# A minibinder for an ArsR family transcriptional regulator

The target is an ArsR family transcriptional regulator from Anaerolineae.

Target sequence: MTISKEEAKAISELMIAKRKEHVETAKAAQQLVKENNAIRRKLKKALKSGPHTIPQLAEETGMETVDVLWHIAAMEKYGAVIEVGMDEDEEYYTYSLAKGVKK

Starting binder: MRELLKELANQPPPREIRMVIGDFAAFVIGLLKSGLYSLEEVKEIVKKAEEETEKKLRELMEKYS

The two are predicted to dock like this:
């Protein structure tokens, strides 16, 4: 049993339309992903100059400390950031970019 | 959750506390990146995980207080 070329095209177009609809409903979530990635790039850029505390990162990036804590903890979980010490004059941990070896 | 994280950001959170925050953050990020859920669906799923995470964070804060 075969379907016509016209029927196959119509089925293909329906599948494309359904996928397009799904993409539109997920668009807001994907925008949030882009915003989070931009924030992490900003934090990584600040850390390139050396170890930083969370308040120092907040000041350099213009972010609230709560947002810095959130993203640093996530990056630490992913292995992109490591705790390297404490500030001698303040009771805050310092964080650095992990070396380029992932494992 | 945000109120609790503000308190933690003003003092050096121990590694155990940071790992709980990081696990939750990684979970949320994964849901968003999957492309399988609308923002509303992510919020609903996250609400349940947030309640468990807050409970664990409060227990750890008591442990380290």
């Amino acid at each position: 049993m075969t379907i016509s070329k016209e029927e196959a095209k119509a089925i293909s177009e329906l599948m494309i339309a359904k996928r397009k609809e799904h993409v539109e409903t997920a668009k807001a979530a994907q925008q949030l992903v882009k915003e989070n990635n931009a924030i992490r790039r900003k934090l990584k850029k600040a850390l390139k100059s050396g170890p930083h505390t969370i308040p120092q990162l907040a000041e350099e990036t213009g972010m609230e400390t709560v947002d810095v804590l959130w993203h640093i903890a996530a990056m630490e979980k992913y292995g992109a950031v490591i705790e390297v010490g404490m500030d001698e004059d303040e009771e805050y941990y310092t964080y650095s970019l992990a070396k380029g070896v992932k494992k | 959750m945000r109120e609790l994280l503000k308190e933690l950001a003003n003092q050096p959170p121990p590694r155990e506390i940071r790992m709980v925050i990081g696990d939750f953050a990684a979970f949320v990020i994964g849901l968003l990146k999957s492309g399988l859920y609308s923002l509303e669906e992510v919020k609903e799923i996250v609400k349940k995980a947030e309640e468990e995470t807050e409970k664990k964070l409060r227990e750890l804060m008591e442990k380290y207080s």

Every structure and outcome here is a computed prediction, with no binding measurements involved.

## The middle of binder helix 2

Binder Asp23 forms a salt bridge with target Lys77. Is changing aspartate 23 to glutamate favourable or unfavourable for binding?

Neither; it is predicted to be neutral, so the starting design remains the incumbent, the best so far. Glutamate keeps the bridge, suggesting that either length of acid can reach.

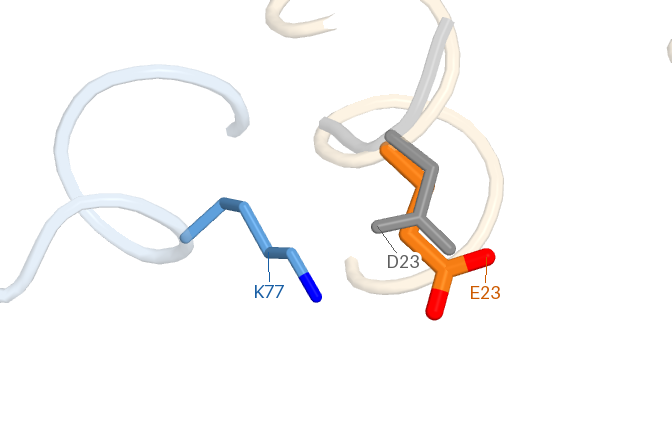
Aspartate 23 (gray) to glutamate (orange), with target Lys77 (blue). In every panel, a dashed line is a polar contact in that particular model; a bond that most other predictions lack is treated as absent in the text.

Binder Ala25 rests against target Trp70 and Ala74. What does alanine 25 to isoleucine do to binding?

It greatly improves predicted binding, and this candidate becomes the incumbent. Isoleucine meets the same partners and probably fills the hydrophobic space better. Elsewhere, binder Arg18, Ala26 and Ile29 gain packing against target Glu76, Lys77 and Leu32, respectively, while contacts with target Val66 and Val33 loosen.

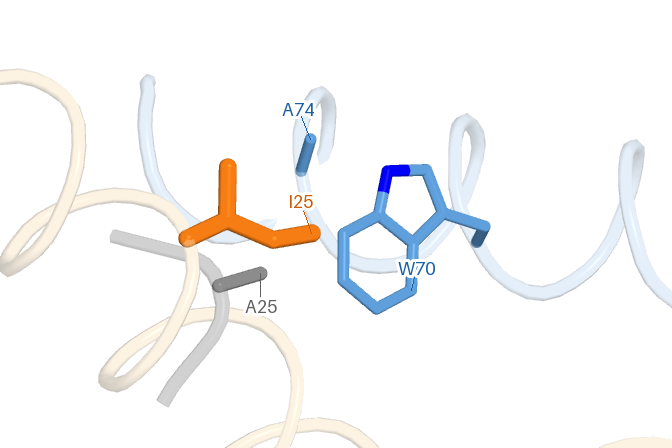
Alanine 25 to isoleucine, with target Trp70 and Ala74.

## Binder helix 1 and the start of helix 2

Binder Lys6 lies against target Val66. Does lysine 6 to phenylalanine give a tighter or looser binder than the incumbent?

Much looser, by prediction, so lysine stays. No reliable bound arrangement emerges, leaving no contacts to explain the loss.

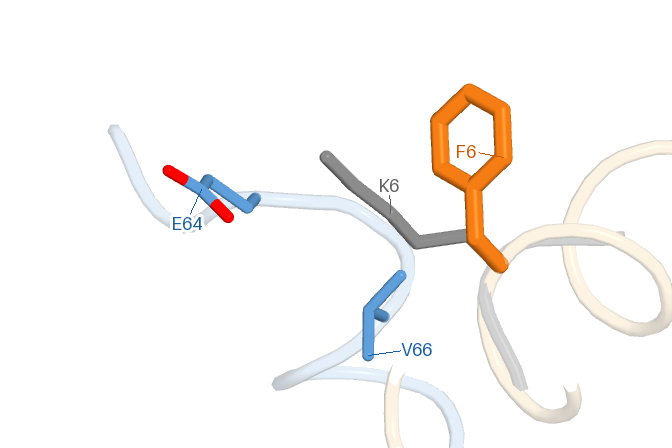
Lysine 6 to phenylalanine, with target Glu64 and Val66.

In the starting complex, binder Asn10 has a backbone hydrogen bond with target Tyr92. What happens to binding with asparagine 10 to phenylalanine?

It is predicted to fall sharply, and the replacement is dropped. The binder cannot be placed with confidence; perhaps the ring is too bulky here.

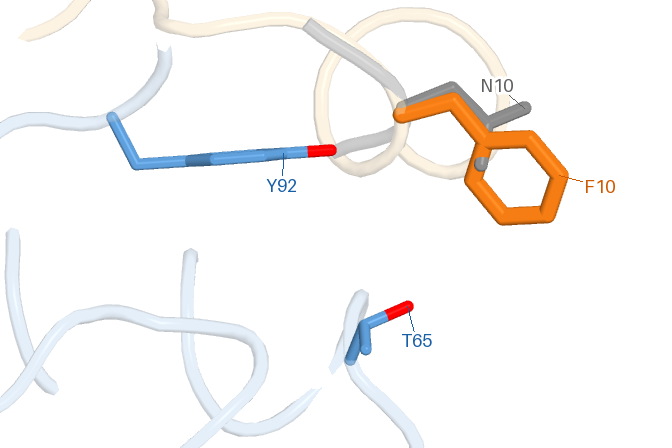
Asparagine 10 to phenylalanine, with target Thr65 and Tyr92.

Binder Arg18 forms salt bridges with target Glu76 and Glu83 and a hydrogen bond with target Tyr95. Is arginine 18 to tyrosine expected to enhance or reduce affinity?

It is expected to reduce it greatly, so arginine stays. The binding geometry becomes uncertain, plausibly because a neutral ring cannot complement this acidic patch.

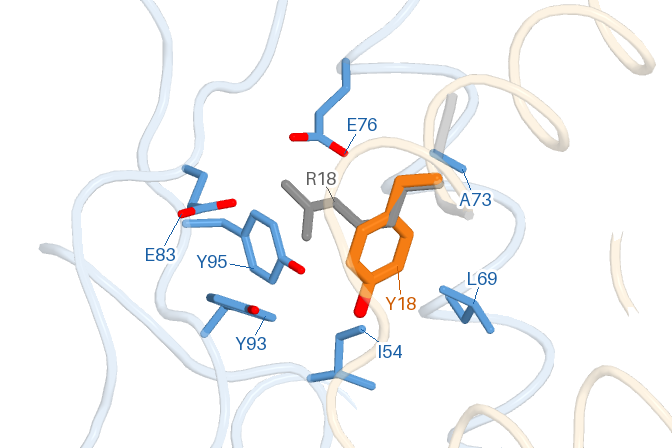
Arginine 18 to tyrosine, overlaid on the earlier pose, with target Glu76, Glu83 and Tyr95.

Back at the contact with target Val66, is lysine 6 to proline favourable or unfavourable?

Strongly unfavourable in the prediction, and it is discarded. Again no dependable complex emerges. Proline may disrupt helix 1, though the loss with phenylalanine suggests that lysine's charge or flexibility also matters.

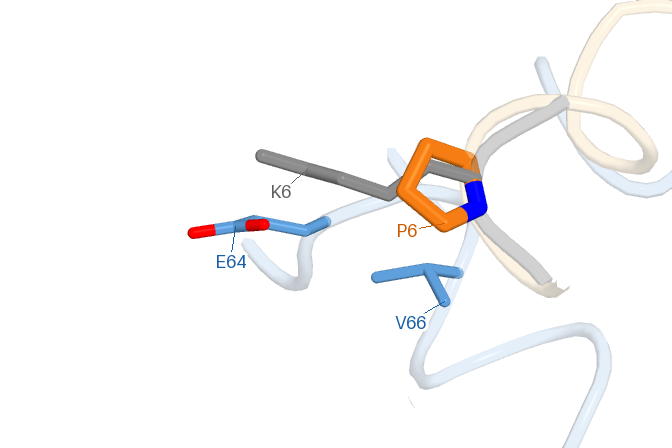
Lysine 6 to proline, overlaid on the earlier pose, with target Glu64 and Val66.

## Along binder helix 2 and the following loop

Binder Lys33 only grazes target Ala29 and Val33. How does lysine 33 to leucine affect binding?

It improves predicted binding and joins Ile25 in the incumbent. Leucine settles against target Ala29, and binder Arg15 gains a salt bridge with target Glu83. The nonpolar surface around Ala29 probably suits leucine better than a charged side chain.

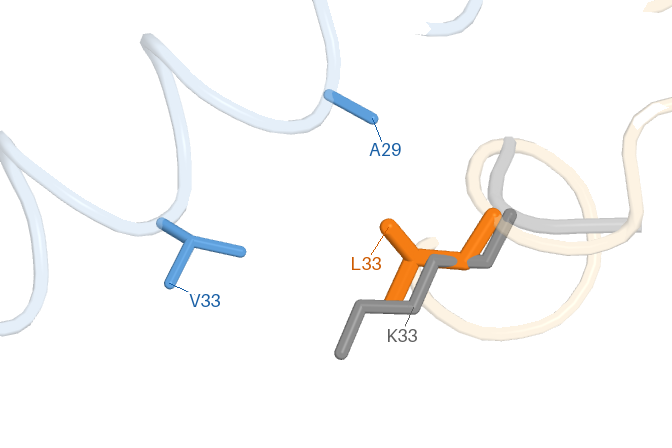
Lysine 33 to leucine, with target Ala29 and Val33.

Binder Tyr37, in the loop, makes a backbone hydrogen bond with target Thr25. Does tyrosine 37 to histidine tighten or loosen binding?

Neither; predicted affinity roughly matches the incumbent's, and tyrosine stays. The bond persists, as one made through the backbone often can when a side chain changes.

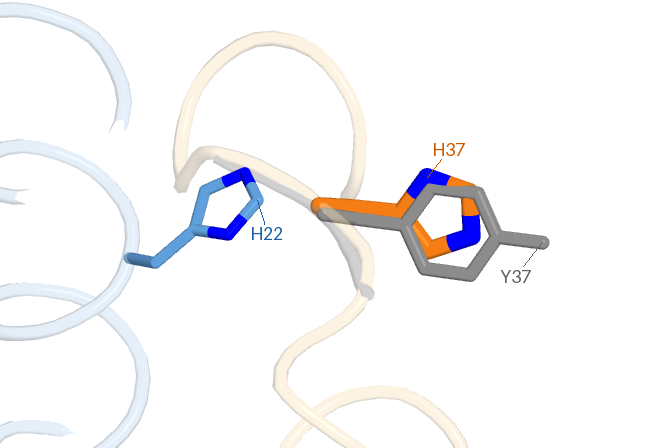
Tyrosine 37 to histidine, with target His22.

Binder Ala26 touches target Lys77 and Tyr78. What happens to binding with alanine 26 to methionine?

It is predicted to stay put, so alanine remains. Methionine keeps those partners. Binder Met19 gains contact with target Glu76 and Lys77, while binder Ile21 loses target Trp70, and these shifts may cancel.

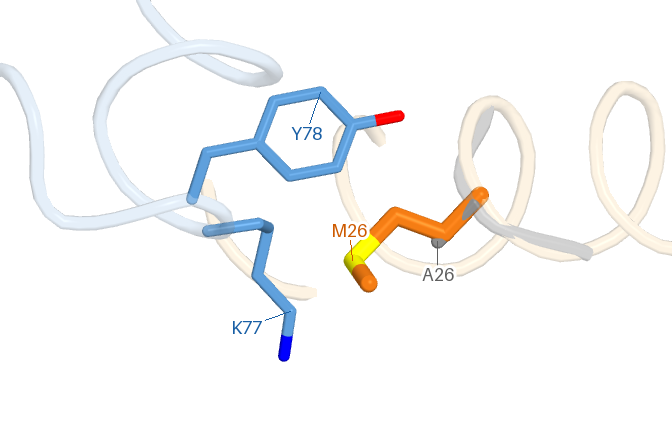
Alanine 26 to methionine, with target Lys77 and Tyr78.

Binder Ile21 nestles among target Leu69, Trp70 and Ala73. Should isoleucine 21 to valine enhance or reduce affinity?

It is expected to reduce it, and isoleucine stays. Of those partners, valine reaches only Ala73, and binder Ala26 loses target Tyr78. The shorter side chain probably underfills this hydrophobic site.

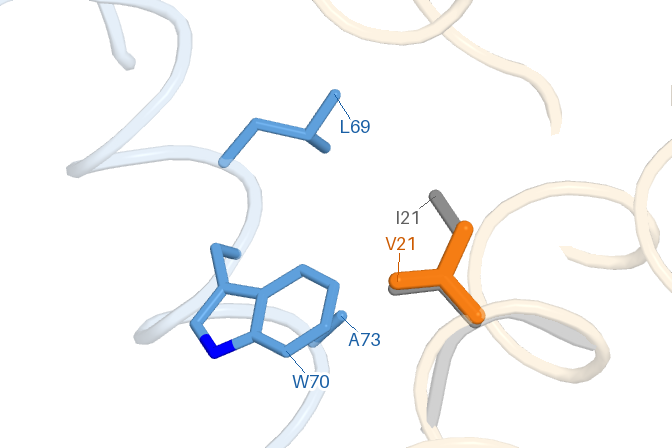
Isoleucine 21 to valine, with target Leu69, Trp70 and Ala73.

## Charged and aromatic contacts across the interface

Binder Arg2, in helix 1, forms salt bridges with target Glu64 and Asp67 and leans on target Val66. Is arginine 2 to lysine favourable or unfavourable?

It is predicted to be unfavourable and is not kept. Lysine finds no lasting contact with the target. Charge alone seems insufficient without arginine's reach and broad guanidinium group.

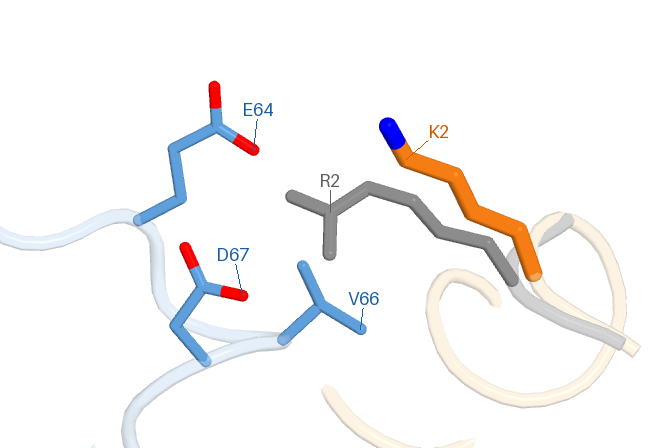
Arginine 2 to lysine, with target Glu64, Val66 and Asp67.

Besides its polar bonds, binder Arg18 presses against target Glu76 and Tyr95. What does arginine 18 to lysine do to binding?

It severely impairs predicted binding, so arginine remains. Lysine preserves the salt bridges and the Tyr95 interactions but loses the packing against Glu76, while binder Ala26 loses target Tyr78. Arginine's shape may matter, though these modest changes do not fully explain so large a drop.

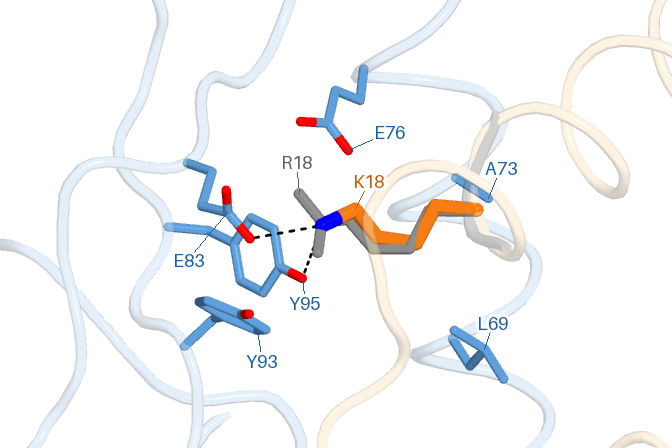
Arginine 18 to lysine, with target Glu76, Glu83 and Tyr95.

Binder Phe24, in helix 2, sits against target Trp70. Does phenylalanine 24 to tyrosine make a tighter or looser binder?

Neither; computed affinity is about level, and the incumbent stands. The ring still meets Trp70, so the hydroxyl apparently adds little. The bridge from binder Arg15 to target Glu83 disappears without evident cost.

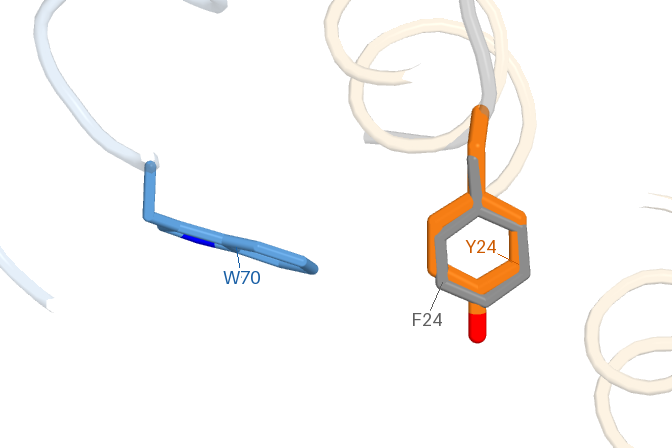
Phenylalanine 24 to tyrosine, with target Trp70.

At the site formed by target Glu76, Glu83 and Tyr95, what happens to binding with arginine 18 to serine?

It is predicted to drop steeply, and the candidate is set aside. Serine offers only a hydrogen bond to Glu76, presumably lacking the length and charge to span the site. Binder Arg15 gains packing against target Glu83, while binder Pro12 loses target Tyr93.

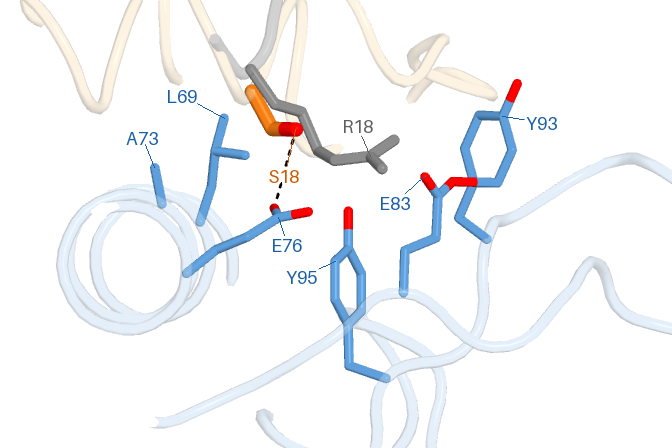
Arginine 18 to serine, with target Glu76, Glu83 and Tyr95.

Binder Ile29, in helix 2, contacts target Leu32. Is isoleucine 29 to histidine expected to enhance or reduce affinity?

It is expected to do neither, so isoleucine stays. Histidine trades that contact for a hydrogen bond with target Tyr78, possibly an even exchange. Binder Arg15 loses its bridge to target Glu83.

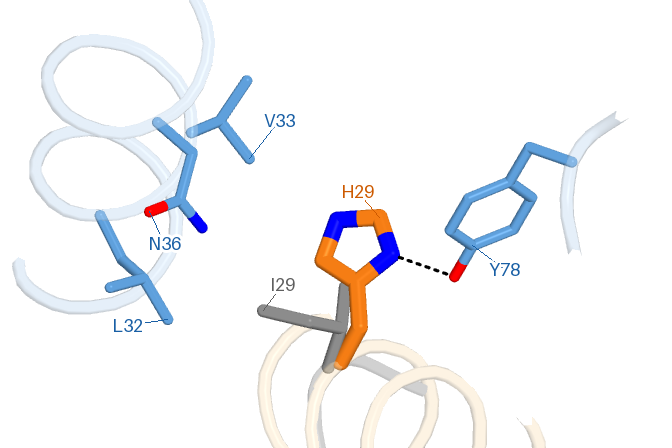
Isoleucine 29 to histidine, with target Leu32 and Tyr78.

## The binder's loops and the helix between them

Where the binder's backbone bonds to target Thr25, is tyrosine 37 to threonine favourable or unfavourable?

Unfavourable, as modelled, and tyrosine is retained. The hydrogen bond survives, so the contacts do not explain the loss. Since histidine is tolerated, a flat ring may support this loop better than a branched side chain.

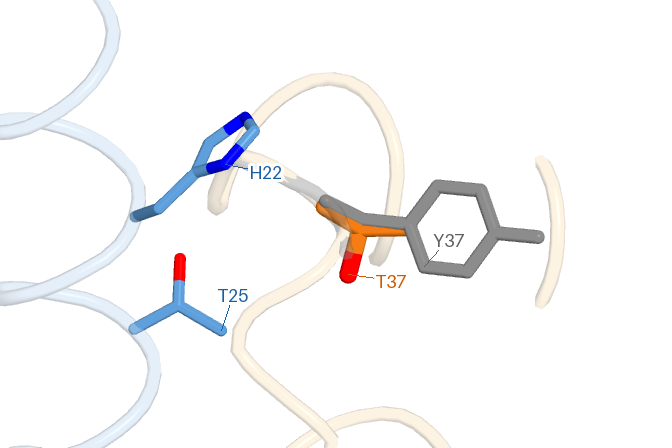
Tyrosine 37 to threonine, with target His22 and Thr25.

Against target Leu69, Trp70 and Ala73, how does isoleucine 21 to tryptophan affect binding?

It greatly impairs predicted binding and is rejected. The binder has no trustworthy placement. Taken with the valine result, this suggests a site with a narrow size preference, which tryptophan overfills.

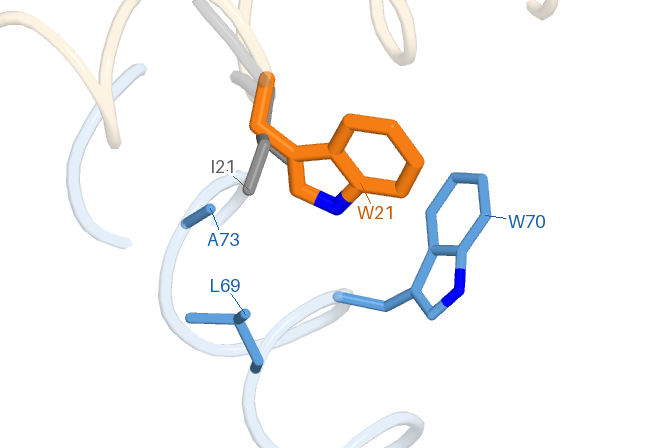
Isoleucine 21 to tryptophan, with target Leu69, Trp70 and Ala73.

Binder Pro12, in the loop after helix 1, touches target Glu91 and Tyr93. Does proline 12 to lysine give a tighter or looser binder?

Tighter, by prediction, and it becomes the incumbent. Lysine keeps those partners, adds target Met86 and Tyr92, and hydrogen bonds to the backbone of target Glu90. Its long chain probably supplies extra packing while its amine reaches a backbone carbonyl.

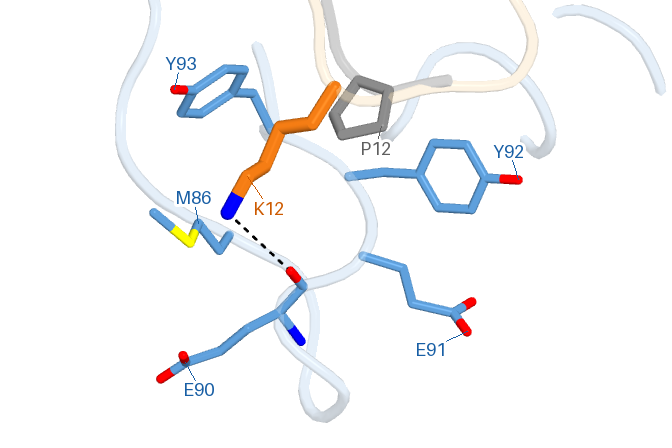
Proline 12 to lysine, with target Met86, Glu90, Glu91, Tyr92 and Tyr93.

## The whole interface

The best design overall combines alanine 25 to isoleucine, lysine 33 to leucine and proline 12 to lysine. Its interface is modelled with confidence, and its predicted binding is far better than the starting design's.

Final binder: MRELLKELANQKPPREIRMVIGDFIAFVIGLLLSGLYSLEEVKEIVKKAEEETEKKLRELMEKYS

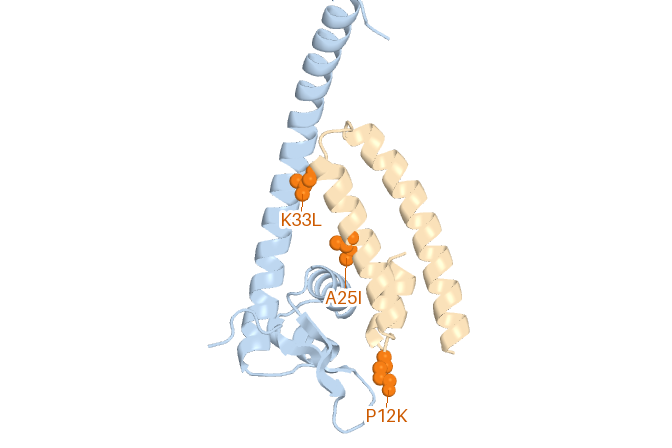
The final complex, with the target pale blue, the binder pale orange and the changed side chains as orange spheres.

The predictions favour a hydrophobic centre on binder helix 2, with isoleucines at 21 and 25 and an aromatic ring at 24 covering the surface around target Trp70. They also favour arginine specifically at binder positions 2 and 18, facing the target's acidic patches. Around these, they prefer lysine at 6 and 12, leucine at 33, and tyrosine or histidine at 37. Binder positions 23, 26 and 29 tolerate the alternatives tried.

On the binder, the predictions argue against shrinking or greatly enlarging Ile21, and against replacing Arg2 or Arg18, even with lysine. They also disfavour phenylalanine at 6 or 10, proline at 6 and threonine at 37.